A tyrosine in the middle of a β-strand marks this site on a DDE superfamily endonuclease from Thermaceae. In the starting model, a 63-residue minibinder paired its first strand with that strand and laid its second helix against the tyrosine's ring.

Target sequence: MEKGGLKALIADELNRLGKTMGDALAQIGFSDEMRLGLLGQVRRVLAPRGVKVVQRVQREYQYAYLLLAVIPAIGQLRWRWIPRMKQDHLKPVLEQWALAINVWDGAGVHRGRSLCELSGSRIIQPAYSPELNPAERVFEEVRRAIEGKVYPSLEHKRLAAEQFLTQLAADPTRVKQLCFWPWIQEALCVTSS

Starting binder: PLRLTILIDPNGDDDDIRALVLVDSEDPEDANDPEIRAEIEEIVDEVLKELGYEGVPYEIVFQ

Computed backbone of the complex, before any changes:
Amino acid sequence: MEKGGLKALIADELNRLGKTMGDALAQIGFSDEMRLGLLGQVRRVLAPRGVKVVQRVQREYQYAYLLLAVIPAIGQLRWRWIPRMKQDHLKPVLEQWALAINVWDGAGVHRGRSLCELSGSRIIQPAYSPELNPAERVFEEVRRAIEGKVYPSLEHKRLAAEQFLTQLAADPTRVKQLCFWPWIQEALCVTSS
Amino acid sequence: PLRLTILIDPNGDDDDIRALVLVDSEDPEDANDPEIRAEIEEIVDEVLKELGYEGVPYEIVFQ
């Protein structure tokens, strides 16, 4: 299933909900998760000359997840940091966001029974189609902003990403430029402005 | 957050390089969660590849 199939699913769900263009557009989001990790320092043990070295290499890796939704029609971002990809962490965020339609991938954590209690509709995008989710476009910008720098801790790296997201979210015109793609405009029956 | 300590060749055997992955978790139930284990395996595979140790066998131990 390609872009055309996802477009049709969104349009069908909008018709099913009986929403007008204005009010419906502010409640349609695309969401996804990105892992943010930090690999720590290496320690090496040196041995006397001529002795076969028992070399212990030690790396430390810490991580958290950025759960993000884009509402392309109004250029809005919503996000929360969660420690694990588990429904117990996703559900309260999704309840607070209260999107009428949430488009996301078919990961197992997105298909759990506890999420059936949430209001609103969830649409599963085609398998292996990250290019259809504008949340991935935002993740590319986040990675570009923080990649290749040295951070003393995961918290410092998280704060750098948070700062970037805060700046981007303060500019809805820019978010729309990144995320309100022509096929999404067509699915929502909106002319680009 | 989970913290992974990845130890490569902890016994110093040149011909049989292995890794040990020590996992520190704030939630003790993580040790029995197959989704968490699968997630850690994916990360360790990526980290080992990045460090030049792709394909090195490893053991995961929660502590």
């Amino acid at each position: 299933m390609e872009k055309g199939g996802l477009k049709a699913l969104i349009a069908d769900e909008l018709n099913r909900l009986g929403k007008t263009m204005g009010d419906a557009l502010a409640q349609i989001g695309f969401s996804d998760e990105m892992r943010l990790g930090l690999l720590g320092q290496v320690r090496r043990v040196l041995a006397p000359r001529g002795v076969k070295v028992v070399q212990r290499v030690q790396r430390e890796y810490q991580y958290a997840y950025l759960l993000l939704a884009v509402i392309p029609a109004i250029g809005q971002l919503r996000w929360r940091w969660i420690p694990r990809m588990k429904q117990d962490h996703l559900k309260p965020v999704l309840e607070q966001w209260a999107l009428a339609i949430n488009v996301w991938d078919g990961a197992g954590v997105h298909r759990g029974r506890s999420l059936c209690e949430l209001s609103g509709s969830r649409i599963i995008q085609p398998a292996y189609s990250p290019e259809l989710n504008p949340a991935e476009r935002v993740f590319e910008e986040v990675r570009r902003a923080i990649e290749g720098k040295v951070y003393p801790s995961l918290e410092h790296k998280r704060l750098a990403a948070e700062q970037f997201l805060t700046q981007l979210a303060a500019d809805p015109t820019r978010v729309k430029q990144l995320c309100f793609w022509p096929w999404i405009q067509e699915a929502l029956c909106v002319t680009s402005s | 957050p989970l913290r992974l300590t990845i130890l490569i060749d902890p016994n110093g055997d040149d011909d049989d390089i292995r890794a040990l992955v020590l996992v520190d978790s704030e939630d003790p139930e993580d040790a029995n969660d197959p989704e968490i284990r699968a997630e850690i395996e994916e990360i360790v595979d990526e980290v080992l590849k990045e460090l030049g140790y792709e394909g090195v066998p490893y053991e995961i131990v929660f502590q």

All structures and effects on binding described here came from prediction, and none was measured in a laboratory. Each round made one or more swaps in the template, the best design up to that point.

## Round 1: Position 43

When introduced into this binder, Ile43Glu impaired predicted binding. Ile43, on the second helix, had nestled against the target's Arg35, Tyr61 and Tyr63, whereas the variant could not be placed reliably. Burying a carboxylate against aromatic rings probably cost more than Arg35 could repay.

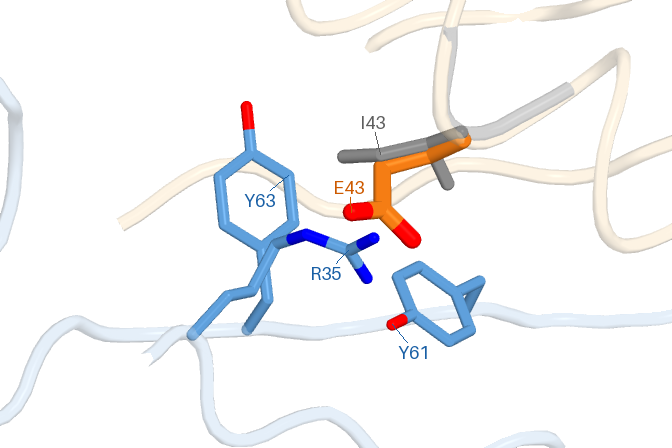
Ile43Glu laid onto the earlier pose beside target Arg35, Tyr61 and Tyr63, with the old side chain gray, the new one orange and target residues blue. Dashes in these pictures mark polar contacts in a single prediction; only those that persist from model to model count as bonds in the text.

## Round 2: Positions 2 and 3

The Leu2Met+Arg3Met variant was predicted to bind more weakly than the template. Near the start of the first strand, Leu2 had rested on the target's Tyr63, while Arg3 lay along Glu60 and Gln62 and formed a salt bridge with Glu60. No dependable complex emerged. Methionine cannot supply that charge, though the two swaps were not separated.

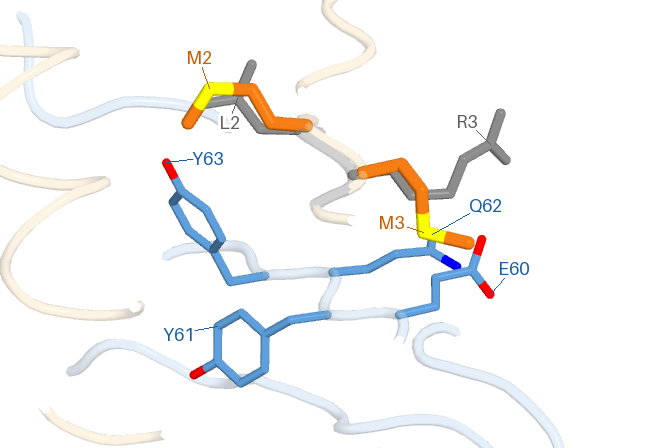
Leu2Met+Arg3Met laid onto the earlier pose, with target Glu60, Tyr61, Gln62 and Tyr63.

## Round 3: Positions 3 and 39

With Arg3Asn+Glu39Gln introduced, predicted affinity fell sharply. Glu39, on the second helix, had touched the target's Tyr63 and Tyr65 and hydrogen-bonded to the latter. The variant's position was uncertain. Both swaps replaced a charge with a neutral amide, plausibly loosening strand and helix together.

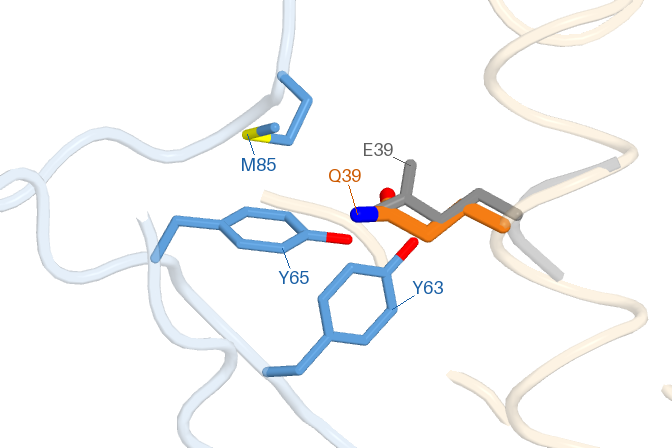
Glu39Gln laid onto the earlier pose, with target Tyr63, Tyr65 and Met85.

## Round 4: Positions 7 and 51

Leu7Tyr+Leu51Glu reduced modelled binding. Leu7, in the first strand, had leaned on the target's Gln58, and Leu51, in the second helix, on Arg59. A glutamate might seem a natural partner for arginine, but no trustworthy arrangement was found. Leucine may better suit the arginine's hydrocarbon stem, or the tyrosine may have been too bulky.

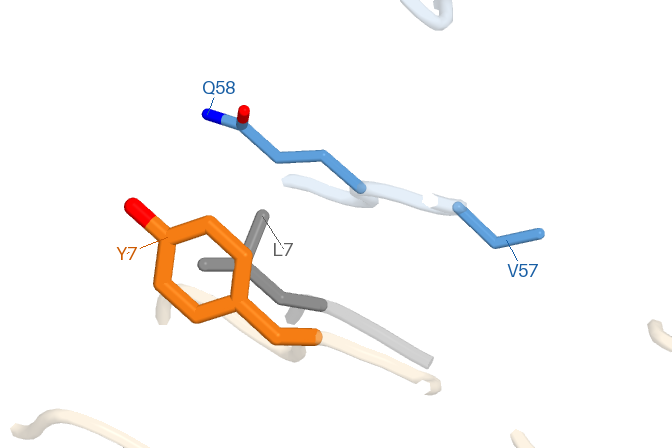
Leu7Tyr with target Val57 and Gln58.

## Round 5: Position 39

For the Glu39Asn variant, computed binding was weaker than the template's. The contacts with the target's Tyr63 and Tyr65 gave way to an unresolved binding mode. Since this swap came alone, it showed that the position mattered. Asparagine is shorter and uncharged, so it probably made a poorer partner for the Tyr65 hydroxyl.

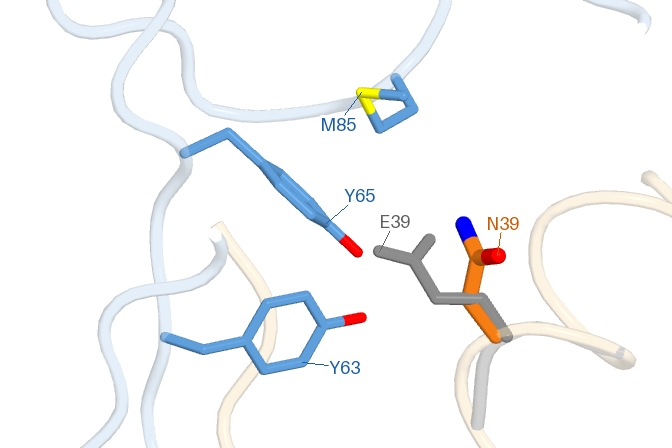
Glu39Asn laid onto the earlier pose, with target Tyr63, Tyr65 and Met85.

## Round 6: Positions 3 and 39

With Arg3Phe+Glu39Tyr in place, expected affinity dropped steeply. Rings replaced the binder's charged partners for the target's Glu60 and Tyr65, and the model no longer docked convincingly. Whatever stacking the new side chains offered apparently could not replace the salt bridge and hydrogen bond.

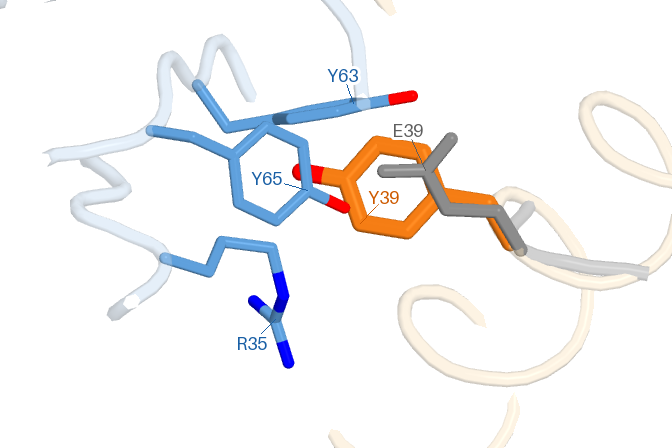
Glu39Tyr laid onto the earlier pose, with target Arg35, Tyr63 and Tyr65.

## Round 7: Positions 6 and 39

Introducing Ile6Arg+Glu39Tyr severely impaired predicted binding. Ile6, in the first strand, had made a main-chain hydrogen bond with the target's Arg59. The variant had no reliable placement. This time Arg3 was intact, so the likely causes were the loss of Glu39, a new positive charge opposite Arg59, or both.

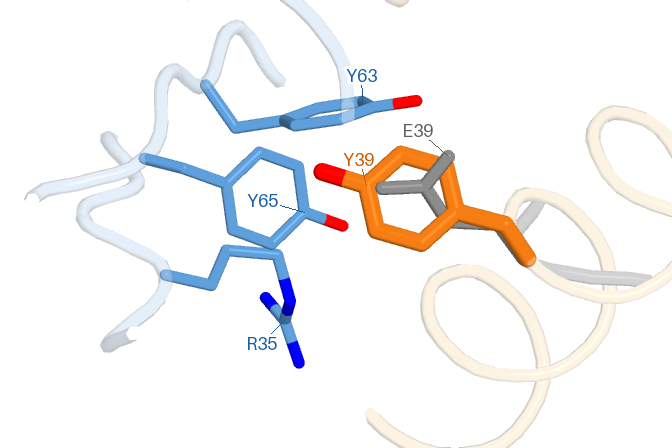
Glu39Tyr laid onto the earlier pose, with target Arg35, Tyr63 and Tyr65.

## Round 8: Position 6

The Ile6Tyr variant was predicted to bind on par with the template, and the swap was not kept. Tyr6 made the same main-chain hydrogen bond to the target's Arg59 as isoleucine had, and added nothing. Both residues are comfortable in β-strands, which may explain the tolerance.

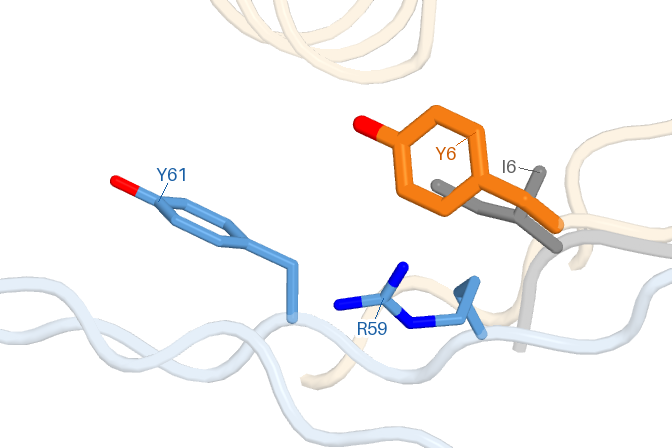
Ile6Tyr with target Arg59 and Tyr61.

## Round 9: Positions 3 and 39

With Arg3Leu+Glu39Met, computed affinity fell. These hydrophobic side chains could neither pair with the charge on the target's Glu60 nor offer Tyr65 a strong hydrogen bond, and the complex was again poorly defined. The loss was milder than with the amide or aromatic pairs, for reasons the contacts did not reveal.

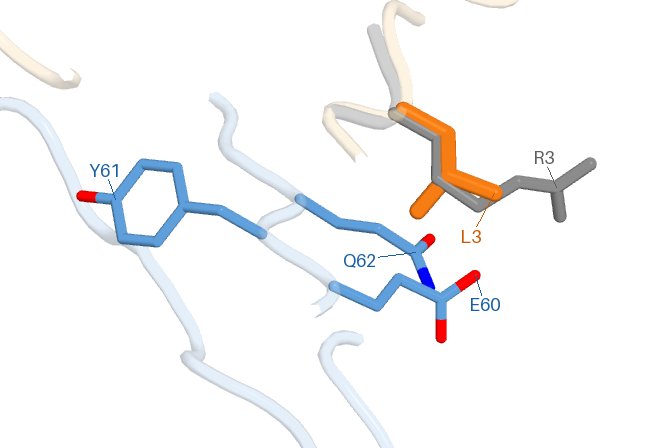
Arg3Leu laid onto the earlier pose, with target Glu60, Tyr61 and Gln62.

## Round 10: Position 4

When introduced into the binder, Leu4Ile greatly improved predicted binding, and this variant became the template. Leu4 had both touched the target's Tyr61 and hydrogen-bonded to its backbone. Ile4 kept the bond but not the packing.

The gains appeared nearby. The binder's Pro1 met the target's Pro83, and Leu2 gained a backbone hydrogen bond to Tyr63 and contact with Arg84, although Arg3 let go of Gln62. Isoleucine is β-branched and favors an extended backbone, so it may have steadied this end of the strand.

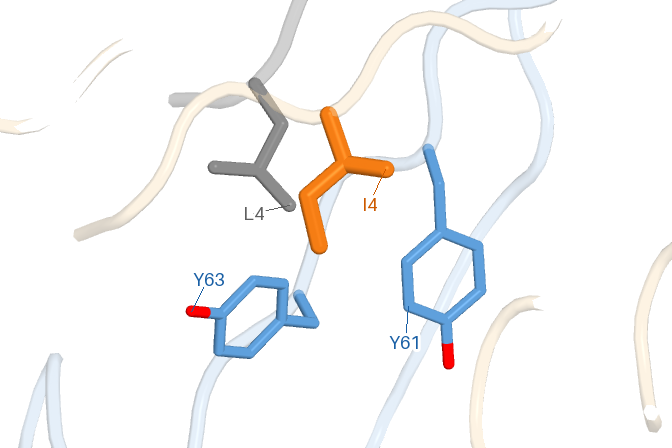
Leu4Ile with target Tyr61 and Tyr63.

## Round 11: Positions 1 and 11

Modelled binding of the Pro1Phe+Asn11Leu variant was weaker than that of the new template. Pro1 had sat against the target's Pro83, but Phe1 only grazed Arg84, and the binder's Leu2 lost its hydrogen bond to Tyr63. At the strand's far end, position 11 traded a faint contact with the target's Val54 for one with Lys52. This suggested a frayed N-terminus, though neither swap was tested alone.

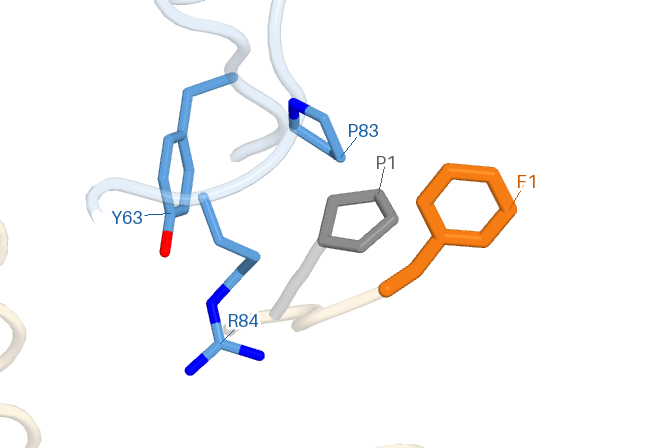
Pro1Phe with target Tyr63, Pro83 and Arg84.

## Round 12: Position 6

With Ile6Glu introduced, predicted affinity fell heavily. The binder shifted, and position 6 bonded to the backbone of the target's Arg56 and Val57 instead of Arg59. Likewise, Leu2 left Tyr63 and Arg84 for Tyr61, and Pro1 left Pro83 for Gln62.

In effect, the strand had slipped out of register. Given that tyrosine was tolerated, this position probably needed an uncharged, strand-favoring residue, even though its contact ran through the backbone.

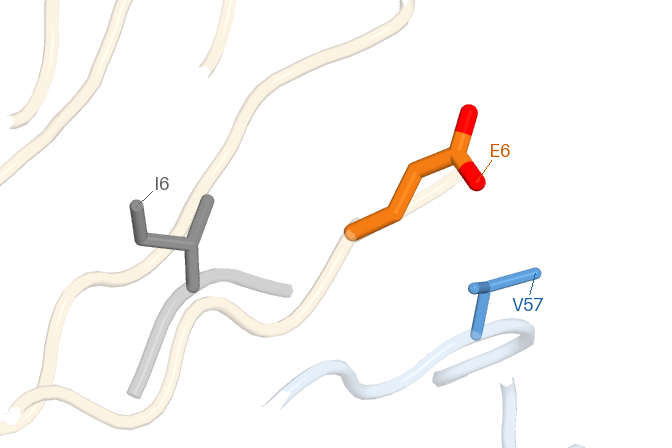
Ile6Glu with target Val57, the old binder laid onto the new pose.

## Round 13: Positions 2 and 10

Leu2Ala+Pro10Phe improved computed binding, and both swaps joined Ile4 in the template. Pro10 had bonded to the main chain of the target's Val54. Phe10 kept that bond, added backbone pairing with Gln55, and set its ring against Gln55 and Val57. Ala2 still touched Tyr63 and Arg84 and now paired backbone to backbone with Tyr63.

Elsewhere, the binder's Arg3, Ile4 and Thr5 settled against Gln62, Tyr61 and Gln58, respectively, while its Pro1, Leu22 and Tyr53 lost contact with Pro83, Pro48 and Val57. Replacing proline frees a backbone NH, which may have extended the sheet, but the credit belonged to the pair.

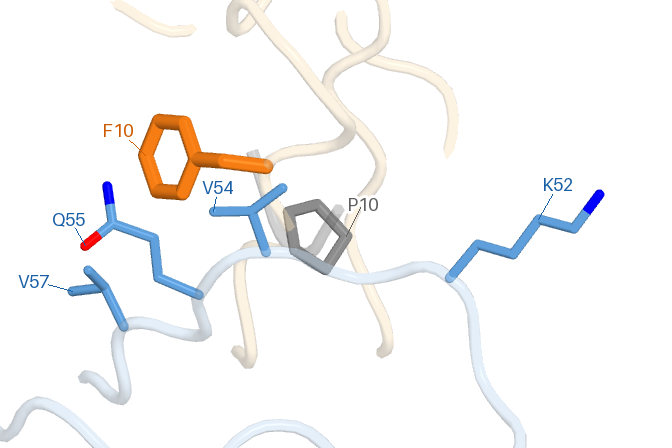
Pro10Phe with target Lys52, Val54, Gln55 and Val57.

## Round 14: Position 11

The Asn11Glu variant was expected to bind about as well as the template, which stayed unchanged. Both side chains merely brushed the target's Lys52, Val53 and Val54. No salt bridge formed with the lysine, presumably because this position lay at the fringe of the interface.

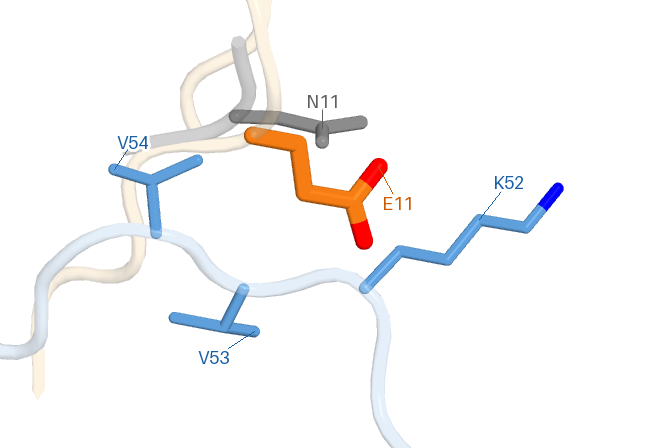
Asn11Glu with target Lys52, Val53 and Val54.

## Round 15: Position 3

With Arg3Leu alone, modelled affinity fell sharply. Arg3 had lain against the target's Glu60 and Gln62, salt-bridging to the former, and without it no credible complex formed. This isolated a position previously changed only in pairs. Even the improved strand seemed to depend on arginine's reach and charge.

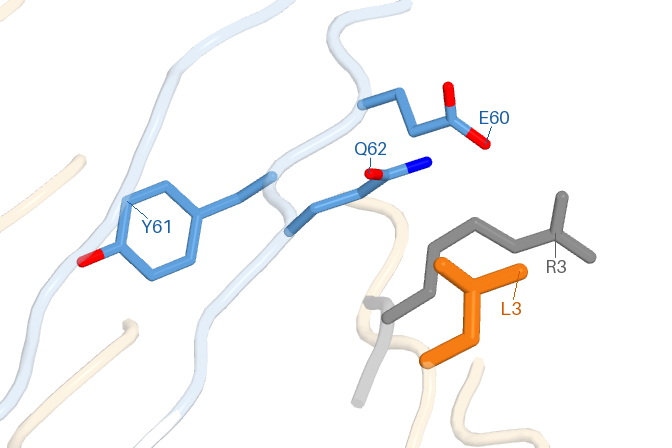
Arg3Leu laid onto the earlier pose, with target Glu60, Tyr61 and Gln62.

## Round 16: Position 43

When introduced into the template, Ile43Gly badly impaired predicted binding. It removed the side chain that had filled the space by the target's Arg35, Tyr61 and Tyr63, and the binder's placement became uncertain. Glycine also destabilizes helices. Together with the glutamate result, this pointed to a need for nonpolar bulk.

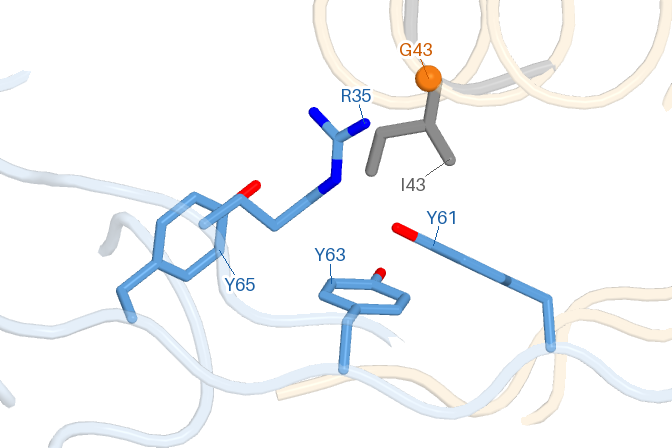
Ile43Gly laid onto the earlier pose, with target Arg35, Tyr61, Tyr63 and Tyr65.

## What the target wants

The best design came from round 13 and carried Leu2Ala+Leu4Ile+Pro10Phe. It was predicted to bind far better than the starting binder, with a confidently modelled interface.

Final binder: PARITILIDFNGDDDDIRALVLVDSEDPEDANDPEIRAEIEEIVDEVLKELGYEGVPYEIVFQ

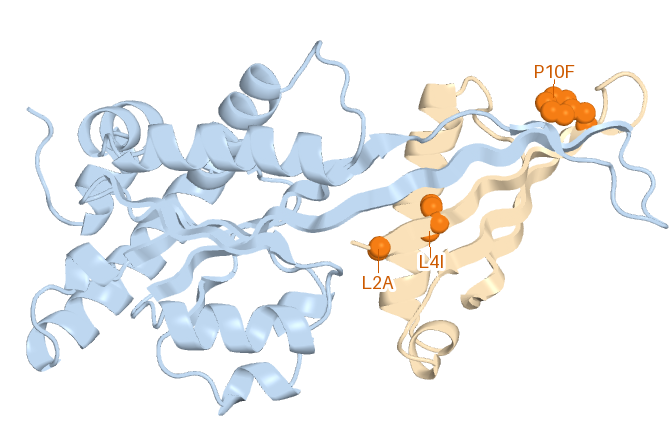
The whole final complex, with the target pale blue, the binder pale orange and the side chains that differ from the start as orange spheres.

Above all, the predictions favored a strand held in register, with binder positions 2, 4, 6, 8 and 10 pairing along the target's backbone from Tyr63 to Val54. They preferred β-branched isoleucine to leucine at 4 and accepted isoleucine or tyrosine at 6. Alanine at 2 and phenylalanine at 10 were favored together, while position 11 was indifferent between asparagine and glutamate.

Among side-chain contacts, the models favored arginine at 3 for the target's Glu60, glutamate at 39 for Tyr65, and a hydrophobic residue like isoleucine at 43 against Tyr61 and Tyr63. The binder's Val47 and Leu51 extended that nonpolar face to the target's Leu39. Salt bridges joined the binder's Asp9 to Arg56, Glu46 to Arg35, and Asp27 and Asp30 to Lys86, though none of these was tested.

The predictions argued against removing the charge at 3 or 39, putting a charge at 6, and placing a charge or leaving a cavity at 43.